Editing a minibinder against a Bacteroidota N-acetyltransferase

The target is an N-acetyltransferase from Bacteroidota: MNVKILKIETDDLVNAEILDIKSVKVNLPSITDGWRFNFKKHSKETGHETYILVSEETPDIIEGCLIFEMKSKIEPYMAFVEVAPHNRGDSRKYDKVAGCLIAFACRLSFKYGKDDYLGYLAFDVLEEEQENQIKLMAVYSTKYYALRYGETTMIIPPVGGEKLITEFLN

The starting minibinder is: MEELKIDLTAEELALLIRIAQFGIPSKKDKKEYKKLVKKLMKKEGKTKEEVIEDFKEIMDLLKDPEVSMKIYKRARRKQ

A model of the two together, with the target as the first chain:
Amino acid sequence: MNVKILKIETDDLVNAEILDIKSVKVNLPSITDGWRFNFKKHSKETGHETYILVSEETPDIIEGCLIFEMKSKIEPYMAFVEVAPHNRGDSRKYDKVAGCLIAFACRLSFKYGKDDYLGYLAFDVLEEEQENQIKLMAVYSTKYYALRYGETTMIIPPVGGEKLITEFLN
Amino acid sequence: MEELKIDLTAEELALLIRIAQFGIPSKKDKKEYKKLVKKLMKKEGKTKEEVIEDFKEIMDLLKDPEVSMKIYKRARRKQ
Repeated sequence: MNVKILKIETDDLVNAEILDIKSVKVNLPSITDGWRFNFKKHSKETGHETYILVSEETPDIIEGCLIFEMKSKIEPYMAFVEVAPHNRGDSRKYDKVAGCLIAFACRLSFKYGKDDYLGYLAFDVLEEEQENQIKLMAVYSTKYYALRYGETTMIIPPVGGEKLITEFLN
Repeated sequence: MEELKIDLTAEELALLIRIAQFGIPSKKDKKEYKKLVKKLMKKEGKTKEEVIEDFKEIMDLLKDPEVSMKIYKRARRKQ
């Protein structure tokens, strides 16, 4: 799927692509590559669908990863999302990478969700310290229209998912 | 099970839920909140202060994730 991401150095939108790893041959990142999550390991788990984002400029460099699943076969669930280490902090190369991946997960929630689950995307915010967990939940609420659904669980409802798809996938 | 005394769209309700749970989250949400206050002033024939007080009462209910989600899903079904 073709998307646009923001190159910080030039303040320009650049072409990028979200790819299903089943359609390409890639070496997924892990903890040893400085990523928080082991995508190489988690992509092999049953029911996990793994997607990568690459820029047109450097199609061999993974800018971000997403793992989506149908939890209990009925609930659209964002199991993992992460941007590459070089896309974090003050010296980040690209912006909007997480937004594109989360919007893509919302699109999947409309594709695979049924009945009461149609267009709902669930995920958990898990941090060791409760203060950090609440701060991160506030980021998802502010940037991505997530609502708190439980102690750790958030959802992006269909209204929010439609806004994200419009904002990041068009 | 509580029902709201003001008719809000699912989108408007989601805005109040985010404010209730996390405070004023973004510039976009501030702008939309101001628009919603003006809309309700006109629709309900109320002052700005009266609408804001109504929203504070509603947001107190919406702080509980179980309550807010039940109210949101009910509003979603009506649309």

All structures and outcomes here are computed predictions, and none is a measurement.

Step 1 is R18M/F22I/P25K/S68T. In the binder's first helix, R18 rests on target Y145 and L147, and F22 on target M137, A138, S141 and M154. Binder P25, in a loop, and S68, in the fourth helix, have no lasting contacts. Predicted binding worsens. The variant has no reliable placement, and the four edits cannot be told apart. The starting design remains the parent sequence.

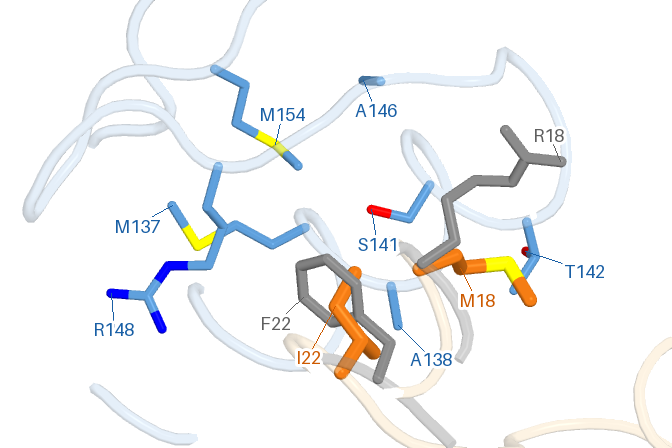
F22I and R18M near target M137, S141 and M154, with old side chains gray, new ones orange and target residues blue. These views use one predicted model apiece and draw its polar contacts as dashes; only those that persist from model to model count as bonds in the text.

Step 2 is R18E/F22Y/K28R/M69Y. Besides positions 18 and 22, it alters binder K28 (second helix), which forms a salt bridge with target E167, and M69 (fourth helix), which lies against target L147, Y149 and I155. The variant is predicted to perform worse than the parent sequence and is dropped. Its position is uncertain; the charge reversal or either bulkier tyrosine could be responsible.

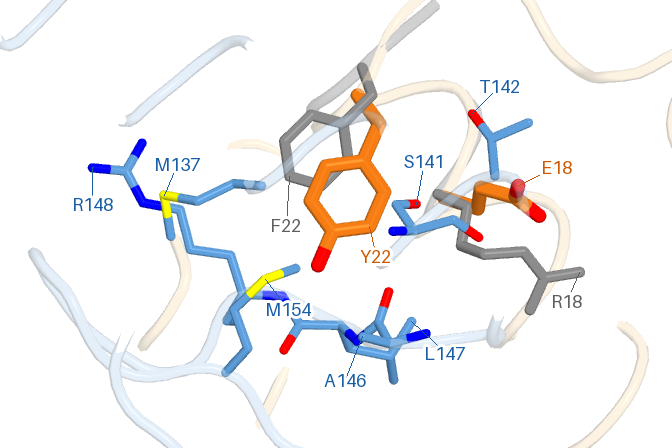
F22Y and R18E, overlaid on the earlier design's pose, near target M137, S141 and L147.

Step 3 is K73V, at a fourth-helix lysine that only grazes target Y120 and Y149. The binding prediction is a loss, and the edit is discarded. No dependable complex emerges. Such light contacts explain little, though valine is shorter and favors helices less than lysine does.

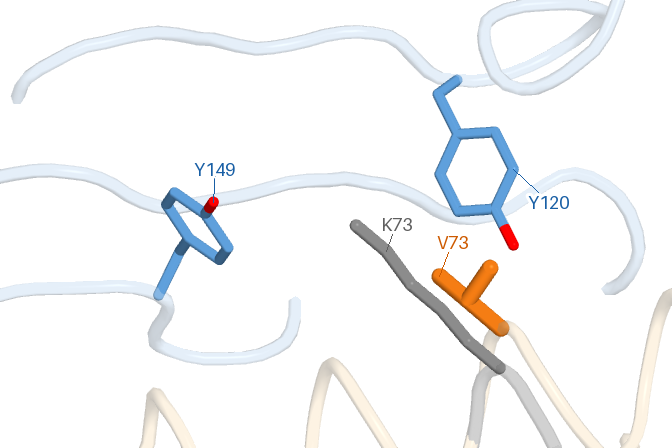
K73V beside target Y120 and Y149.

Step 4 changes the binder by R18M alone, replacing the arginine that lies on target Y145 and L147. Binding is predicted to be impaired, so arginine stays. The pose becomes uncertain. Methionine keeps a long, flexible chain, which suggests that arginine's charged, hydrogen-bonding tip contributes in this setting.

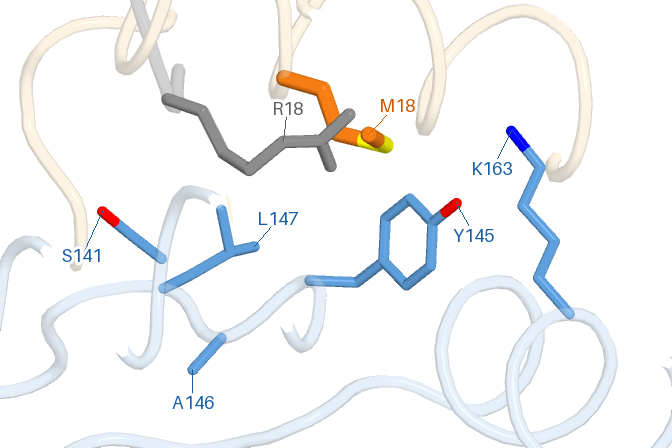
R18M near target S141, Y145 and L147.

Step 5 is A10V/P25M/K28E/M69L. Binder A10, in the first helix, brushes target V159, P25 has no steady partner, K28 pairs with target E167, and M69 covers target L147, Y149 and I155. Modelled binding worsens, and the set is dropped. No trustworthy pose results. A glutamate facing target E167 could be repelled, but that edit is not isolated.

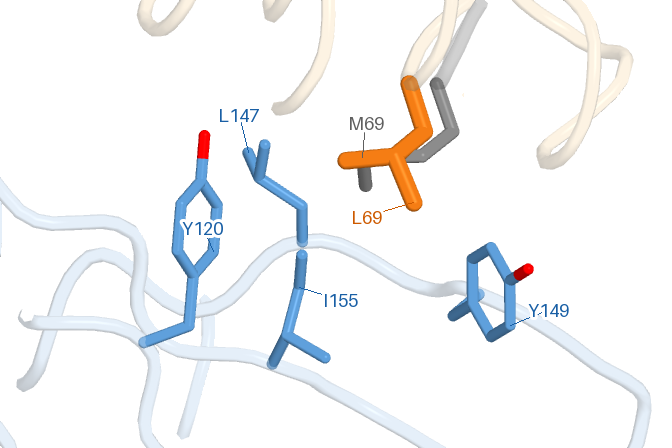
M69L among target L147, Y149 and I155.

Step 6 is I17Y, where the first-helix isoleucine packs against target L147. The variant is predicted to do worse than the parent sequence and is set aside. Its placement is unresolved, but a large ring with a hydroxyl may fit poorly where two compact aliphatic side chains meet.

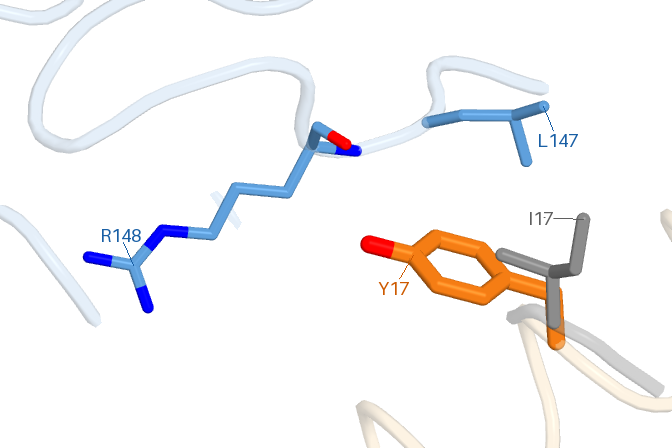
I17Y, overlaid on the earlier design's pose, beside target L147 and R148.

Step 7 is F22M/P25L/S26T/M69Y. It replaces binder F22 and M69, both set against largely hydrophobic target patches, and two binder loop residues: P25, without a steady contact, and S26, which skims target T142. The computed result for binding is a loss, and nothing is kept. The binder finds no convincing position. Reshaping two packing residues at once may be too disruptive.

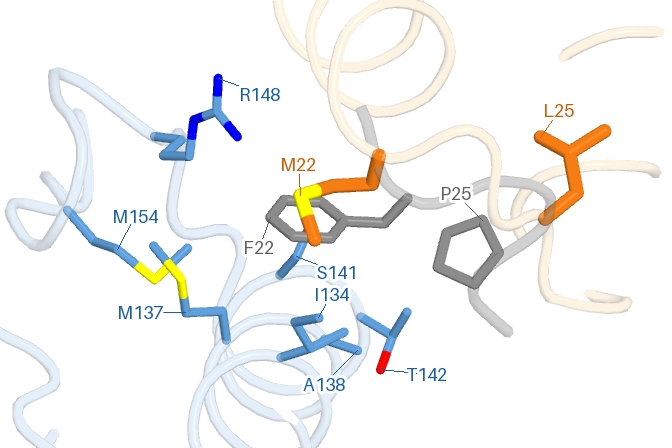
F22M and P25L near target M137, A138, T142 and M154.

Step 8 changes the binder by R18Y/F22L/K73V/R76N. Along with R18 on target Y145 and L147, F22 on the patch around target M137, and the lightly engaged K73, it replaces fourth-helix R76, which rests on target P158. Predicted binding is impaired, and the parent sequence stands. The pose is unreliable. K73V is unfavorable alone, so it may account for part of this.

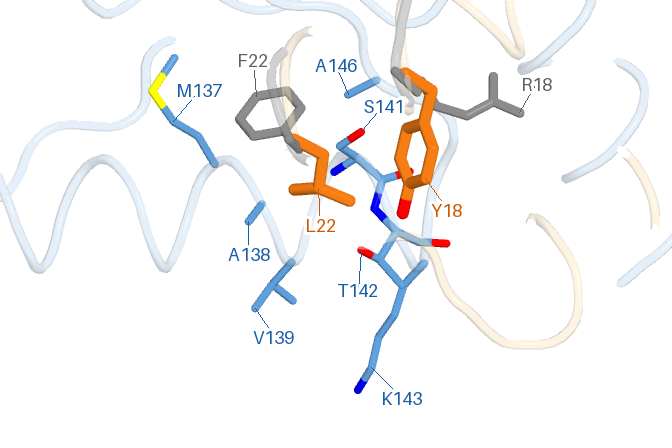
F22L and R18Y, overlaid on the earlier design's pose, near target M137, S141 and T142.

Step 9 is R18W, again at the arginine against target Y145 and L147. Binding worsens in the prediction, and the edit is rejected. With no credible complex to inspect, one can only infer that a rigid indole, like methionine, does not reproduce what arginine offers here.

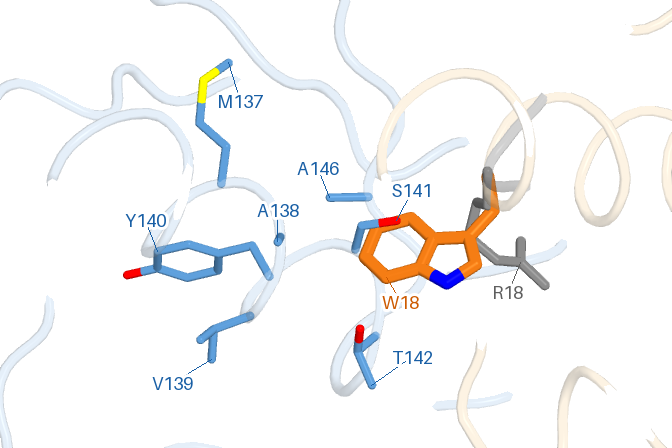
R18W, overlaid on the earlier design's pose, near target A138, S141 and T142.

Step 10 is R18P/P25L/Y72W/R76E. Binder R18 touches target Y145 and L147, P25 has no regular partner, fourth-helix Y72 lies on target Y120 and P157, and R76 meets target P158. The variant is predicted to perform on par with the parent sequence, which is retained. Binder P18 just reaches target S141, L25 stays unengaged, W72 packs against target L147 and P157, and E76 hydrogen-bonds to target Y120. Binder I24 gains target T142, while binder Q21, F22 and P65 lose contacts with the target's R148 backbone, M154 and Y149, respectively. Gains may offset losses. Arginine 18 is evidently replaceable in this combination, though the contacts do not explain why a helix-disrupting proline is tolerated.

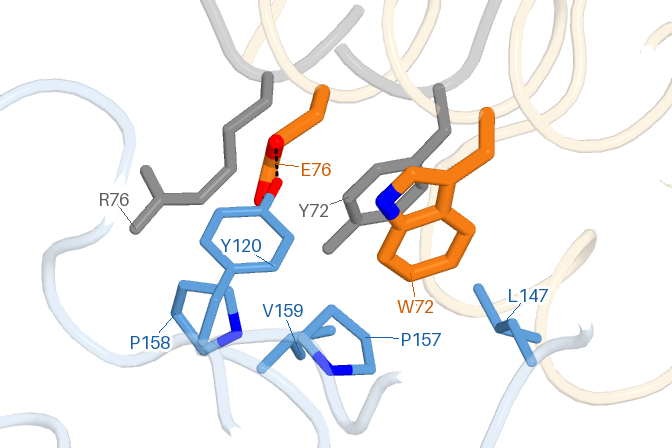
Y72W and R76E near target Y120, L147, P157 and P158.

Step 11 is M69E, at the methionine lying on target L147, Y149 and I155. The binding prediction is a loss, so methionine stays. The variant cannot be placed with confidence. Burying a carboxylate against this hydrophobic surface would probably cost hydration without supplying a charged partner.

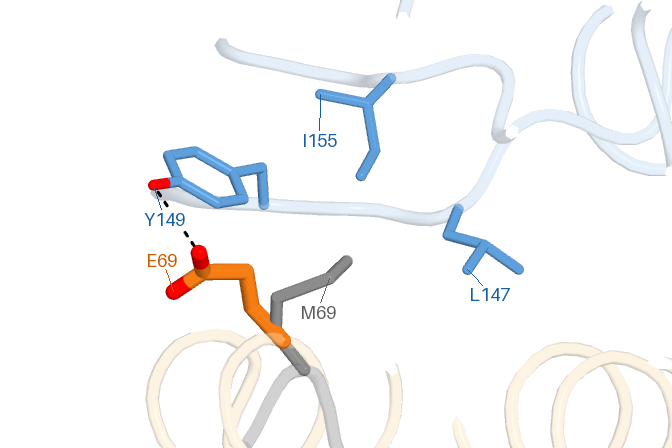
M69E among target L147, Y149 and I155.

Step 12 changes the binder by F22N. The phenylalanine spans target M137, A138 and S141 on a helix and M154 on a strand. Impaired binding is predicted, and the edit is dropped. No clear pose forms, plausibly because a small polar amide cannot cover this mostly nonpolar patch.

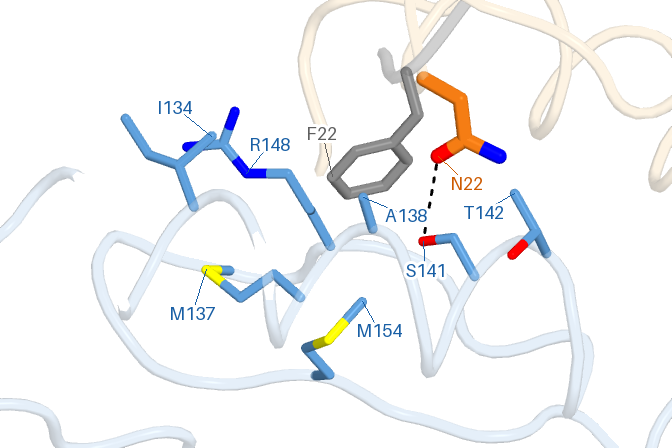
F22N near target M137, A138, S141 and M154.

Step 13 is Y72L, replacing the tyrosine against target Y120 and P157. Predicted binding improves greatly, and this variant becomes the parent sequence. Binder L72 touches only target P157, binder R76 gains a salt bridge with target E162, and binder P65 leaves target R148. A smaller, helix-favoring side chain may let the fourth helix settle better, although the contacts hardly explain the size of the gain.

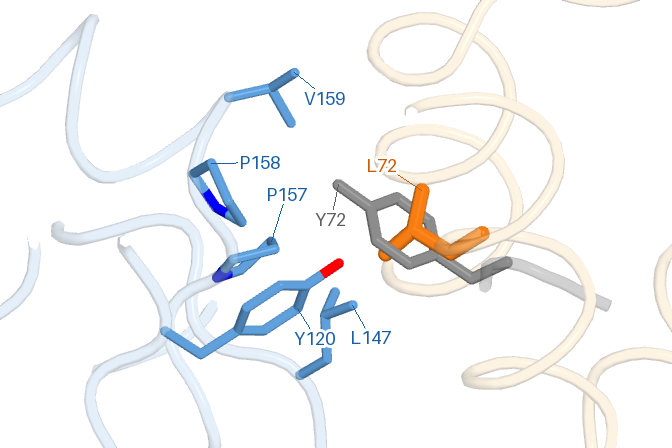
Y72L near target Y120, P157 and P158.

Step 14 is R76I, at the arginine now paired with target E162. The variant is predicted to outperform the parent sequence, and R76I is carried forward with Y72L. Binder I76 gives up the salt bridge and packs against target P158. Nonpolar contact with the proline ring may be worth more than an ion pair that competes with water.

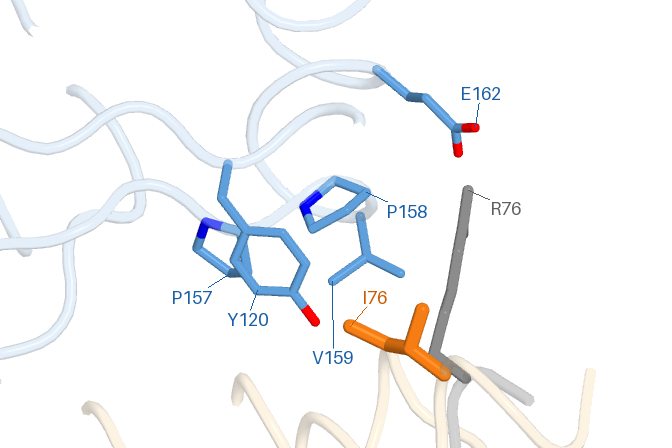
R76I near target P158 and E162.

Step 15 is E11W/P25K/G45N/A75L. First-helix E11 packs against target K163 and forms a salt bridge with it; binder P25 and G45, in loops, and A75, in the fourth helix, have no steady target contacts. The binding prediction is a gain, and all four edits are kept. Binder W11 spreads over target Y145, V159 and K163, K25 grazes target T142, and N45 and L75 remain unengaged. Binder R18 adds a hydrogen bond to the target's S141 backbone. The broad indole contact is a plausible contributor, but no edit can be credited separately.

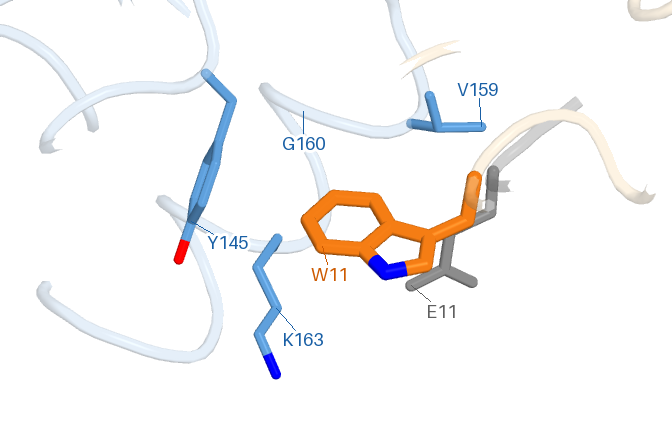
E11W among target Y145, V159 and K163.

The best design carries E11W/P25K/G45N/Y72L/A75L/R76I and is predicted to bind far better than the start, with a confidently modelled interface: MEELKIDLTAWELALLIRIAQFGIKSKKDKKEYKKLVKKLMKKENKTKEEVIEDFKEIMDLLKDPEVSMKILKRLIRKQ

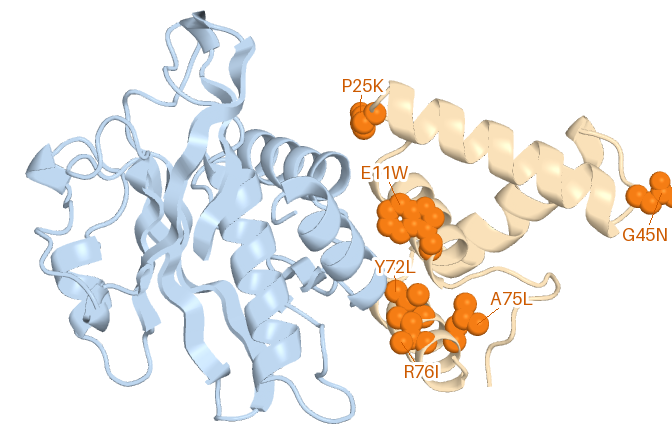
The final complex, with the target pale blue, the binder pale orange and side chains that differ from the start as orange spheres.

The predictions favor a largely hydrophobic interface carried by the binder's first and fourth helices. On the first, they favor compact I17 against target L147, aromatic F22 over target M137, A138 and M154, and R18 reaching target S141, Y145 and L147. Binder Q21 hydrogen-bonds to the target's R148 backbone, and W11, supported only as part of a group, covers target Y145, V159 and K163.

On the fourth helix, they favor nonpolar M69 against target L147, Y149 and I155, and aliphatic L72 and I76 against target P157 and P158. Binder K73 lies on target Y120, and binder R77 pairs with target D116. Binder K28 hydrogen-bonds to target Y145 but sits near the like charge of target K163.

The single edits argue against a small polar residue at binder position 22, an acid at 69, tyrosine at 17, valine at 73, and methionine or tryptophan at 18. The salt bridges at positions 11 and 76 appear dispensable, since designs with nonpolar packing there are predicted to bind better.